Client: My target is thioredoxin from Peptoclostridium acidaminophilum: MSALLVEIDKDQFQAEVLEAEGYVLVDYFSDGCVPCKALMPDVEELAAKYEGKVAFRKFNTSSARRLAISQKILGLPTITLYKGGQKVEEVTKDDATRENIDAMIAKHVG

The starting design is a 90-residue minibinder: SMREKRERLLRLARRELSPELYRLLEEYAESFDDDEEDIRWLARFIYLVLRREGVDVGEEDFGEEEESEEERREHLAAMDELRRRVAANQ

Here is the predicted structure of the unmutated complex.
Amino acid sequence: MSALLVEIDKDQFQAEVLEAEGYVLVDYFSDGCVPCKALMPDVEELAAKYEGKVAFRKFNTSSARRLAISQKILGLPTITLYKGGQKVEEVTKDDATRENIDAMIAKHVG
Amino acid sequence: SMREKRERLLRLARRELSPELYRLLEEYAESFDDDEEDIRWLARFIYLVLRREGVDVGEEDFGEEEESEEERREHLAAMDELRRRVAANQ
Repeated sequence: MSALLVEIDKDQFQAEVLEAEGYVLVDYFSDGCVPCKALMPDVEELAAKYEGKVAFRKFNTSSARRLAISQKILGLPTITLYKGGQKVEEVTKDDATRENIDAMIAKHVG
Repeated sequence: SMREKRERLLRLARRELSPELYRLLEEYAESFDDDEEDIRWLARFIYLVLRREGVDVGEEDFGEEEESEEERREHLAAMDELRRRVAANQ
């Protein structure tokens, strides 16, 4: 169980993601998304690997469809990296693998 | 039911839309849960995609139901993003 991958709701999204100065990774999922749930342990391990460099959040689109649309999330799972509130890169669906997520983060944080 | 309407609209989309647009629409639809709000939102979304592509939706028209301005903007934004992804694959 990882306290490093923190679930946020729509009321927290503005402050935790859009107003954050540093890097934030958002793991978008839904209640019915089996691949999302299968990926979650890998994202939790990556959260530990990048602790102090990237804040990891997960966001349930089932209860906040409007916000997911505003962030241009059209497929699940989607793992999106933000910097200073701006989307910088994401991986979606079959591309959302531990290897690709790790590479995406390393590319930007270095 | 709205669930049946969604399914009929998806079948129409498979028949009438380009293969790539339909593939992306189907993948997007798979990300939705099976609750009433999502079912209704998605059915209207598919209907709007079909209308934008010039497909006659006939009896599946949402007709007299009014859409909130915020919901309309959500649908338009999602439609624009779907179109962008189709273009990127060309």

How does it sit on the target?

Consultant: The predictions cannot place it reliably, so none of its contacts can be trusted. All structures and binding effects here are computed rather than measured.

Client: The first candidate carries p.Tyr28Ala and p.Ser31Glu in binder helix 2, where neither residue has a known partner. True or false: they would cost the binder some predicted binding.

Consultant: True, binding is predicted to fall. The placement stays uncertain, so contacts cannot say whether losing the aromatic ring or adding a charge is responsible. The starting design remains the running best.

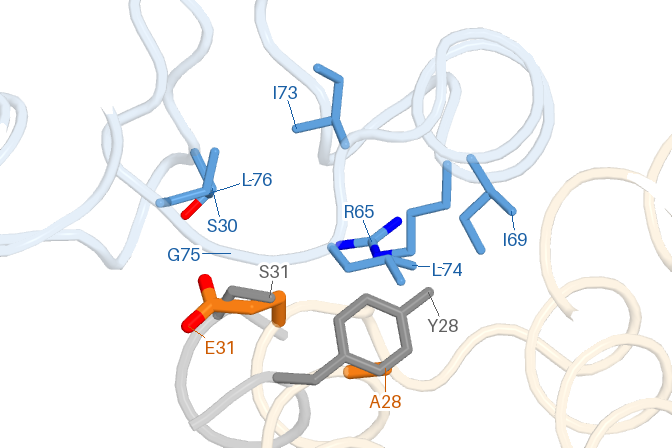
Binder p.Tyr28Ala and p.Ser31Glu, with old side chains gray, new ones orange and target residues blue, including Arg65, Ile69 and Leu74. Throughout, dashed lines are the polar contacts of just the one model drawn; a bond that most other predictions lack is treated as absent in the text.

Client: Are p.Glu27Tyr in helix 2 and p.Asp38Glu in helix 3, also without established contacts, expected to increase affinity?

Consultant: No; a decrease is expected. One acid becomes aromatic and the other lengthens, but no dependable pose shows which matters. Both substitutions are dropped.

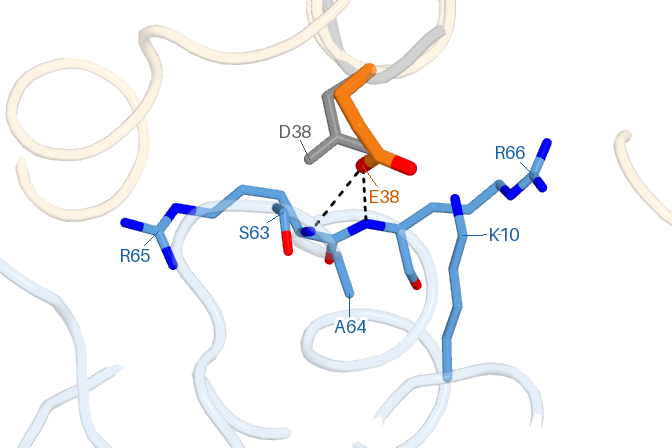
Binder p.Asp38Glu near target Lys10, Arg65 and Arg66, with the old binder laid onto the new pose.

Client: Tell me what p.Tyr28Ile and the loop substitution p.Glu60Val do to affinity, given that neither old residue can be placed.

Consultant: They leave predicted affinity about unchanged. Two branched hydrophobic side chains do not settle the binder on the target, and neither is kept.

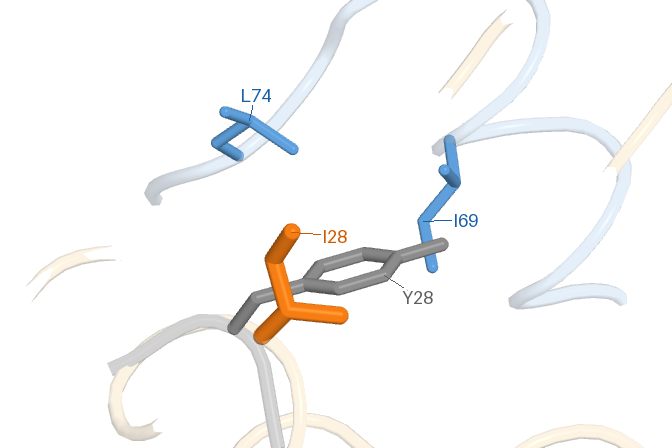
Binder p.Tyr28Ile near target Ile69 and Leu74, with the old binder overlaid on the new pose.

Client: Classify p.Tyr28Ile with p.Asp35Glu, at another loop position with unknown partners: enhancing, neutral, or detrimental?

Consultant: Neutral, by prediction. The loop keeps its charge on a longer side chain, the pose is unresolved, and the starting design stays.

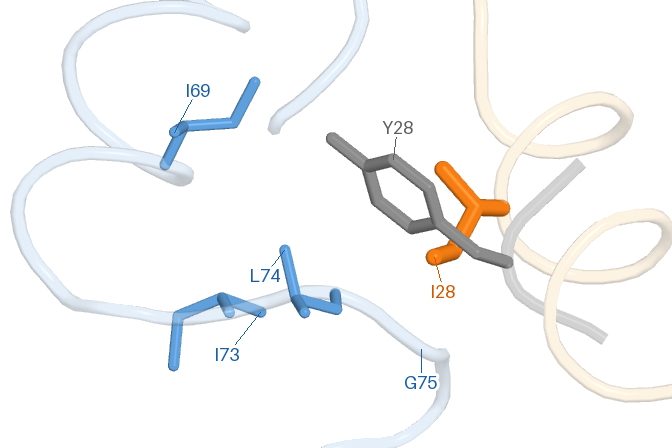
Binder p.Tyr28Ile beside target Ile69, Ile73, Leu74 and Gly75.

Client: How would p.Asp33Tyr, in the loop after helix 2, and p.Trp41Glu, in helix 3, change the interaction? Neither old residue has a reliable contact.

Consultant: They are predicted to weaken it, so neither is kept. The pair effectively exchanges the locations of an acid and an aromatic group, but without a trustworthy pose the loss is unexplained.

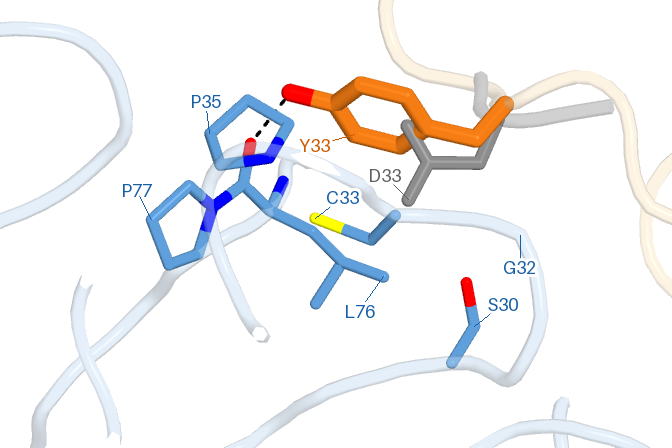
Binder p.Asp33Tyr near target Ser30, Gly32 and Cys33, with the old binder overlaid on the new pose.

Client: Take p.Tyr28Ile, p.Ile39Leu and p.Ala77Glu, in helices 2, 3 and 4 of the unplaced starting design. After these, how well does it bind?

Consultant: Probably about as well as before, the predictions say, and still with no clear pose. Isoleucine at binder position 28 seems tolerated in three combinations, but nothing carries forward.

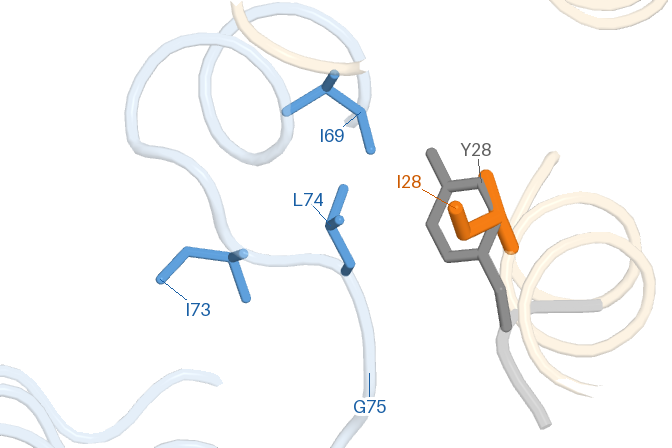
Binder p.Tyr28Ile with target Ile69, Ile73, Leu74 and Gly75.

Client: True or false: p.Asp33Leu in the loop, with p.Glu70Tyr and p.Arg85Tyr in helix 4, would cost predicted binding. Their original partners are undetermined.

Consultant: True, modelled binding is reduced. Three charged residues become more hydrophobic, possibly removing useful polar interactions, though the pose is too uncertain to confirm that. The running best stands.

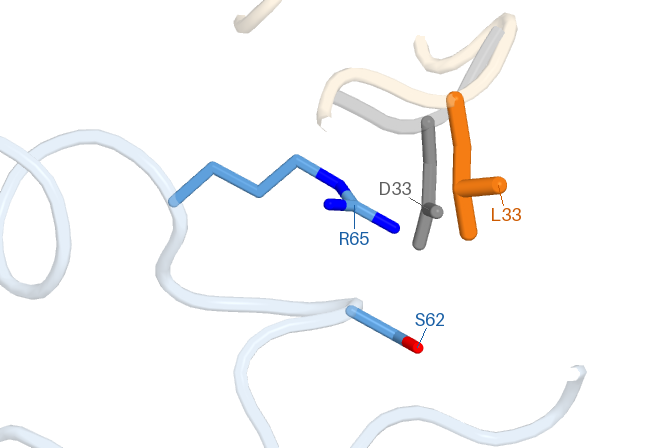
Binder p.Asp33Leu near target Ser62 and Arg65, with the old binder overlaid on the new pose.

Client: Are p.Glu27Gly in helix 2 and p.Ile39Ala in helix 3, again lacking assigned contacts, expected to increase affinity?

Consultant: No; no real change is expected. Glycine generally loosens a helix and alanine offers less packing than isoleucine, but the unresolved pose reveals neither effect. Both are set aside.

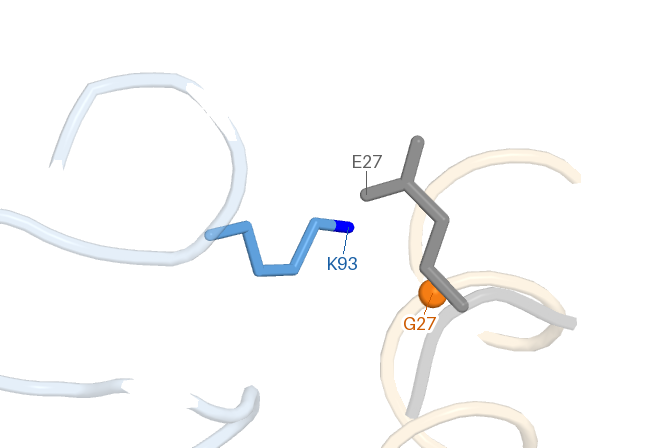
Binder p.Glu27Gly with target Lys93.

Client: Tell me what p.Trp41Gln in helix 3 and p.Ala78Val in helix 4 do to affinity. Neither old residue has a defined partner.

Consultant: They raise predicted affinity, and a credible pose appears. Binder Gln41 grazes target Arg65, while binder Val78 rests against target Ile69. Valine adds hydrophobic surface, and glutamine may suit the arginine's surroundings better than bulky tryptophan, but their effects are not separated. This becomes the running best.

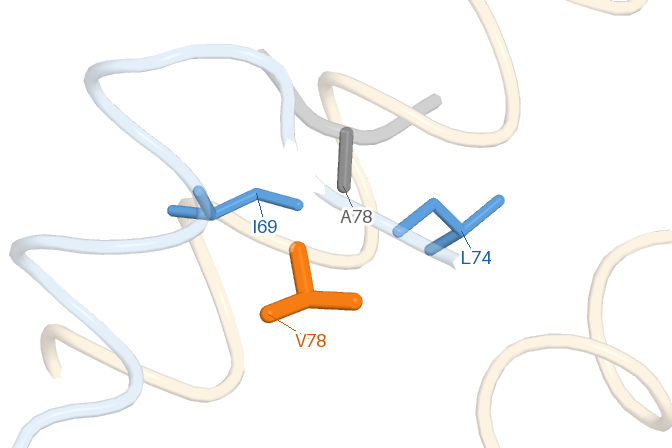
Binder p.Ala78Val with target Ile69 and Leu74.

Client: In binder helix 4, Leu76 has no persistent target contact and Ala77 just brushes target Ile69. Classify p.Leu76Glu with p.Ala77Ile: enhancing, neutral, or detrimental?

Consultant: Enhancing, in the predictions, and both carry forward. Binder Ile77 packs against target Ile69. Elsewhere, binder Asp33 gains a hydrogen bond to target Ser62, and binder Glu70 a salt bridge to target Arg66, while some packing against target Asp31, Leu74 and Gly75 is lost. The gain may reflect this wider adjustment, so neither substitution gets sole credit.

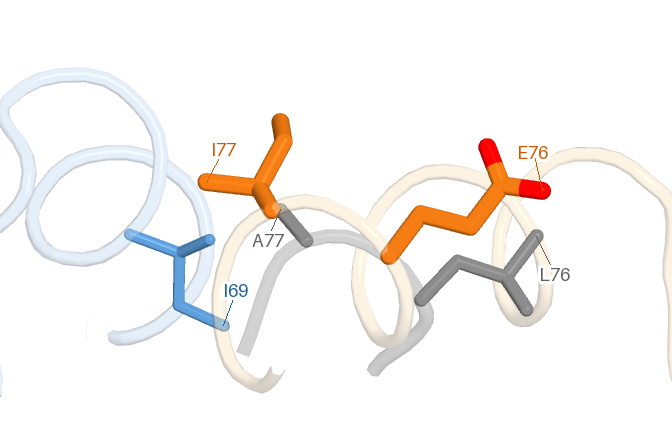
Binder p.Ala77Ile and p.Leu76Glu with target Ile69, the old binder overlaid on the new pose.

Client: Binder Ile77 and Val78 both lie against target Ile69, and Val78 also meets target Leu74. How would reverting them, with p.Ile77Ala and p.Val78Ala, change the interaction?

Consultant: By prediction, it likely wouldn't change. Binder Ala78 still meets target Ile69, though Ala77 hardly does. Binder Tyr28 now reaches that isoleucine and binder Glu27 bonds to the backbone of target Gly75, while binder Glu70 loses target Arg66. Helix 2 may be compensating, and the larger side chains look dispensable here. The running best keeps Ile77 and Val78.

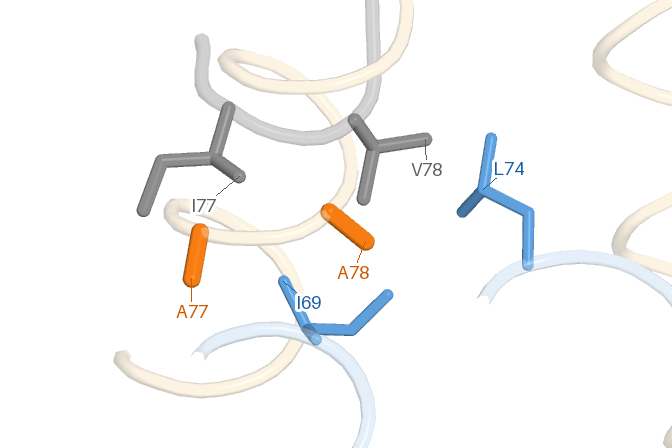
Binder p.Ile77Ala and p.Val78Ala with target Ile69 and Leu74.

Client: Binder Glu4 in helix 1 and Asp61 in a loop make no lasting target contact. After p.Glu4Arg and p.Asp61Glu, how well does it bind?

Consultant: Probably slightly better, as modelled, making this the running best. Neither new residue engages the target, although binder Asp33 gains packing against target Gly32. The contacts offer no direct explanation.

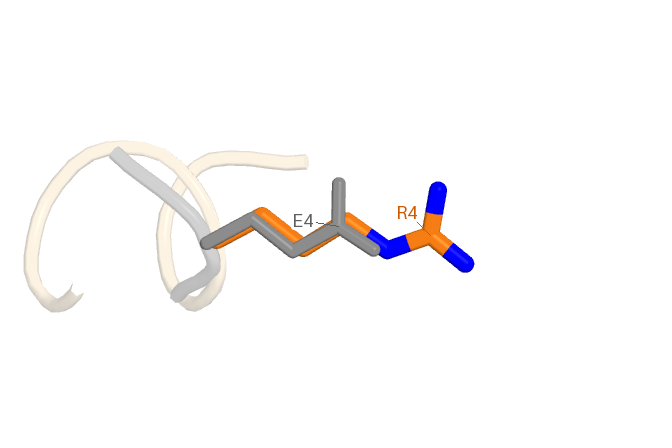
Binder p.Glu4Arg, with no target residue close enough to draw.

Client: Binder Asp33 hydrogen-bonds to target Ser30, Ser62 and the backbone of Asp31 and Gly32. Binder Glu74, in helix 4, lies against target Arg66 and Ile69 and forms a salt bridge with the arginine. True or false: p.Asp33Asn with p.Glu74Trp would cost predicted binding.

Consultant: True, some computed binding is lost. Binder Asn33 keeps only the bond to target Ser62, and binder Trp74 touches only target Arg66. The salt bridge from binder Glu27 to target Lys93 also goes. Aspartate has two accepting oxygens to asparagine's one, which may suit that target loop, and tryptophan may fit poorly. Neither substitution is kept.

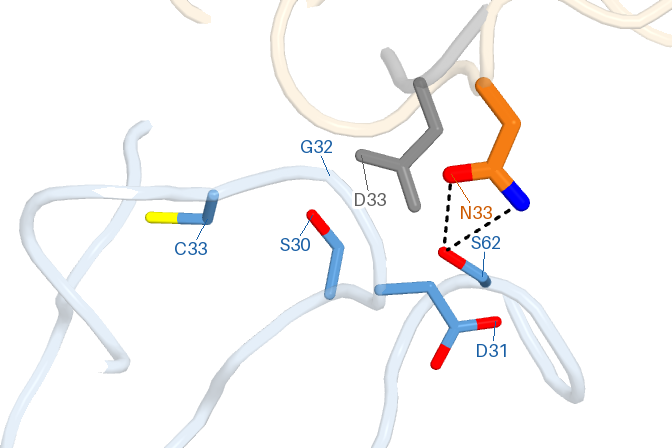
Binder p.Asp33Asn with target Ser30, Asp31, Gly32 and Ser62.

Client: Binder Glu30 in helix 2 forms a salt bridge with target Lys93, while binder Glu16 in helix 1 and loop Asp35 have no steady partners. Are p.Glu16Lys, p.Glu30Asp and p.Asp35Thr expected to increase affinity?

Consultant: No; a decrease is expected. Binder Asp30 retains the bridge, but binder Glu27 trades its own bridge to that lysine for packing and a bond to target Gly75. Binder Asp33 loses its bond to target Ser30. These indirect losses may explain the drop, and the running best is unchanged.

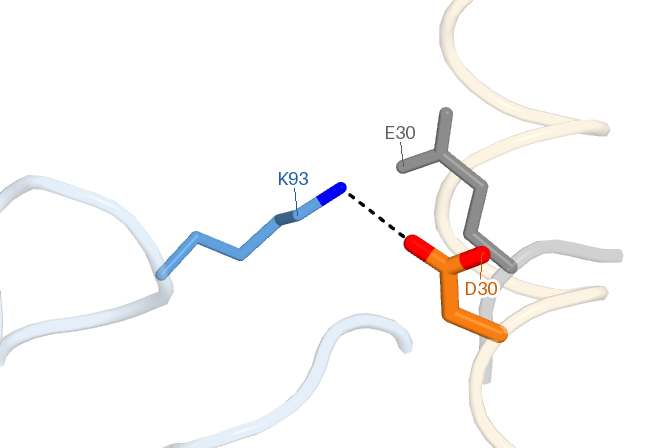
Binder p.Glu30Asp with target Lys93.

Client: Tell me what p.Glu30Asp and p.Asp35Thr do to affinity when joined by p.Glu74Leu, which replaces the glutamate lying against target Arg66 and Ile69.

Consultant: Together they raise predicted affinity, and all three enter the running best. Binder Asp30 pairs with target Lys93, and binder Thr35 has no steady contact. Binder Leu74 gives up the salt bridge but still packs against target Arg66 and Ile69, plausibly suiting the isoleucine and the arginine's hydrocarbon stem. The previous candidate points toward leucine as the helpful change, but it also carried p.Glu16Lys, so the comparison is imperfect.

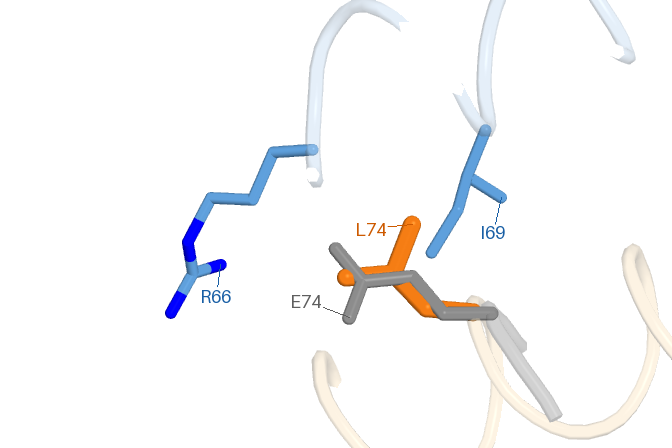
Binder p.Glu74Leu with target Arg66 and Ile69.

Client: That leucine touches target Arg66 and Ile69, and binder Val78 touches target Ile69 and the target's own Leu74. How would p.Leu74Lys and p.Val78Ile in the binder change the interaction?

Consultant: They would weaken it greatly, according to the predictions, and the reliable pose disappears. Lysine could be repelled by target Arg66, and isoleucine could crowd the hydrophobic patch. Both are discarded.

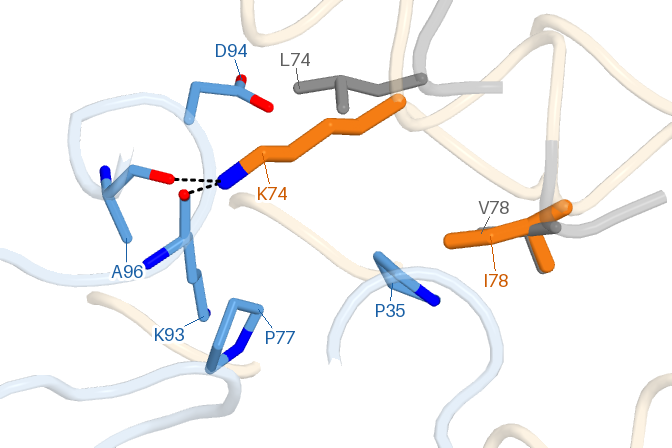
Binder p.Leu74Lys and p.Val78Ile near target Pro35, Pro77 and Lys93, with the old binder overlaid on the new pose.

Client: Binder Glu27 holds target Lys93 through a salt bridge and a backbone hydrogen bond, and binder Val78 spans target Ile69 and Leu74. After p.Glu27Gln and p.Val78Ala, how well does it bind?

Consultant: Probably less well, as computed, so neither is adopted. Binder Gln27 merely rests against the lysine, and binder Ala78 reaches only target Ile69. Binder Gln41 loses a hydrogen bond to target Arg65, and binder Asp33 approaches the like-charged target Asp31. Since alanine at 78 is tolerated in an earlier combination, the lost charge is the likelier cause, though it is not isolated.

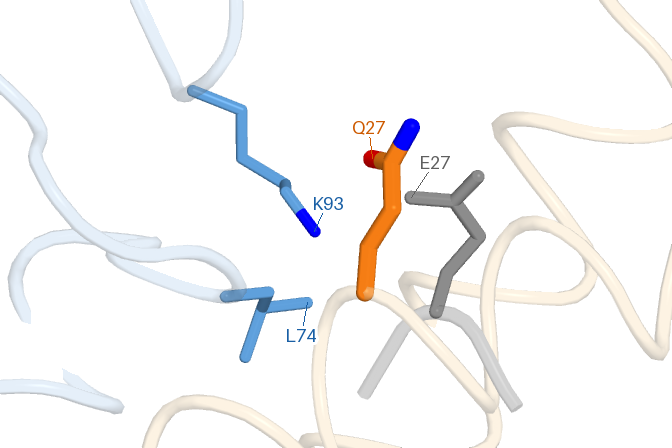
Binder p.Glu27Gln with target Leu74 and Lys93.

Client: Binder loop residue Phe32 leans on target Arg65. In helix 4, binder Val78 meets target Ile69 and Leu74, and binder Glu81 meets target Lys72 and Leu74. Classify p.Phe32Asp, p.Val78Ala and p.Glu81Asp: enhancing, neutral, or detrimental?

Consultant: Strongly detrimental, by prediction, with no dependable pose left. All three side chains shrink, probably stripping packing from two parts of the interface at once. The running best stays.

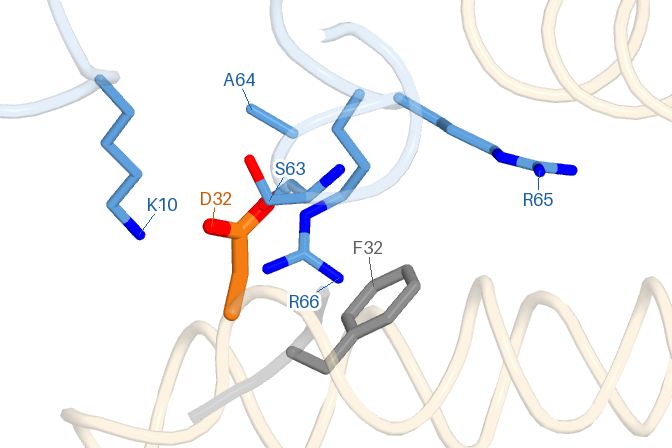
Binder p.Phe32Asp near target Lys10, Arg65 and Arg66, with the old binder overlaid on the new pose.

Client: Binder Phe32 lies against target Arg65, and binder Asp33 bonds to target Ser30 and the Gly32 backbone. True or false: p.Phe32Asp with p.Asp33Glu would cost predicted binding.

Consultant: True, a large loss is predicted, and the binder can no longer be placed. Both candidates with aspartate at 32 fare badly, suggesting that an opposite charge cannot replace a ring against the arginine. Glutamate may also be too long for the hydrogen bonds at 33. Neither is kept.

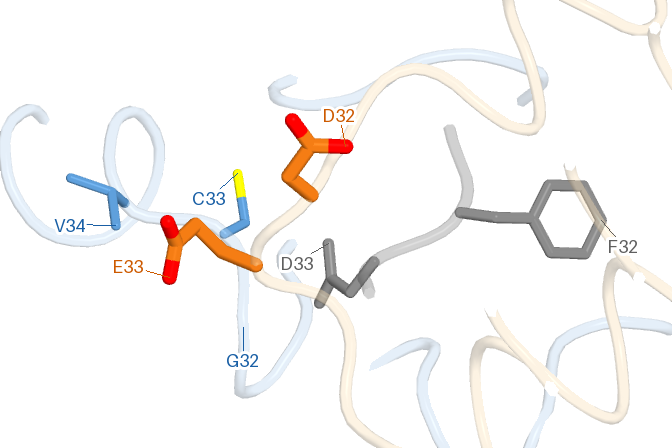
Binder p.Phe32Asp and p.Asp33Glu near target Gly32, Cys33 and Val34, with the old binder overlaid on the new pose.

Client: Which design is best overall?

Consultant: The predictions favor this sequence: SMRRKRERLLRLARRELSPELYRLLEEYADSFDDTEEDIRQLARFIYLVLRREGVDVGEEEFGEEEESEEERRLHEIVMDELRRRVAANQ

It carries p.Glu4Arg, p.Glu30Asp, p.Asp35Thr, p.Trp41Gln, p.Asp61Glu, p.Glu74Leu, p.Leu76Glu, p.Ala77Ile and p.Ala78Val. Its predicted binding is far better than the starting design's, with moderate confidence in the interface.

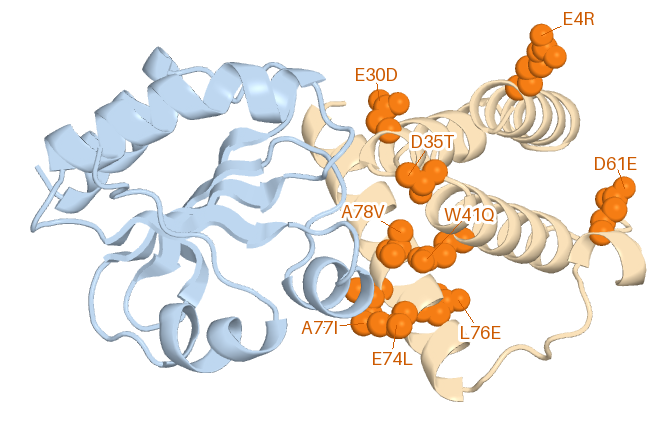
The final complex, target pale blue and binder pale orange, with side chains that differ from the start as orange spheres.

Client: What does this target want from a binder?

Consultant: The predictions favor a hydrophobic center with polar partners around it. Target Ile69 takes medium-sized aliphatic side chains from binder Leu74, Ile77 and Val78, although alanines at 77 and 78 can be tolerated. Target Leu74 is covered by binder Tyr28, Val78, Glu81, Leu82 and Arg85.

Around that center, they favor complementary charges: binder Glu27 and Asp30 for target Lys93, binder Glu70 for target Arg66, and binder Arg85 for target Glu90. Target Arg65 receives a ring from binder Phe32, a salt bridge from binder Asp38, and hydrogen bonds from binder Ser31 and Gln41. A short acid at binder position 33 suits the target loop at Ser30 and Gly32.

On the binder, they argue against replacing Asp33, putting aspartate at 32 or glutamine at 27, and placing lysine or tryptophan at 74. Every candidate combines substitutions, so each of these preferences remains an inference.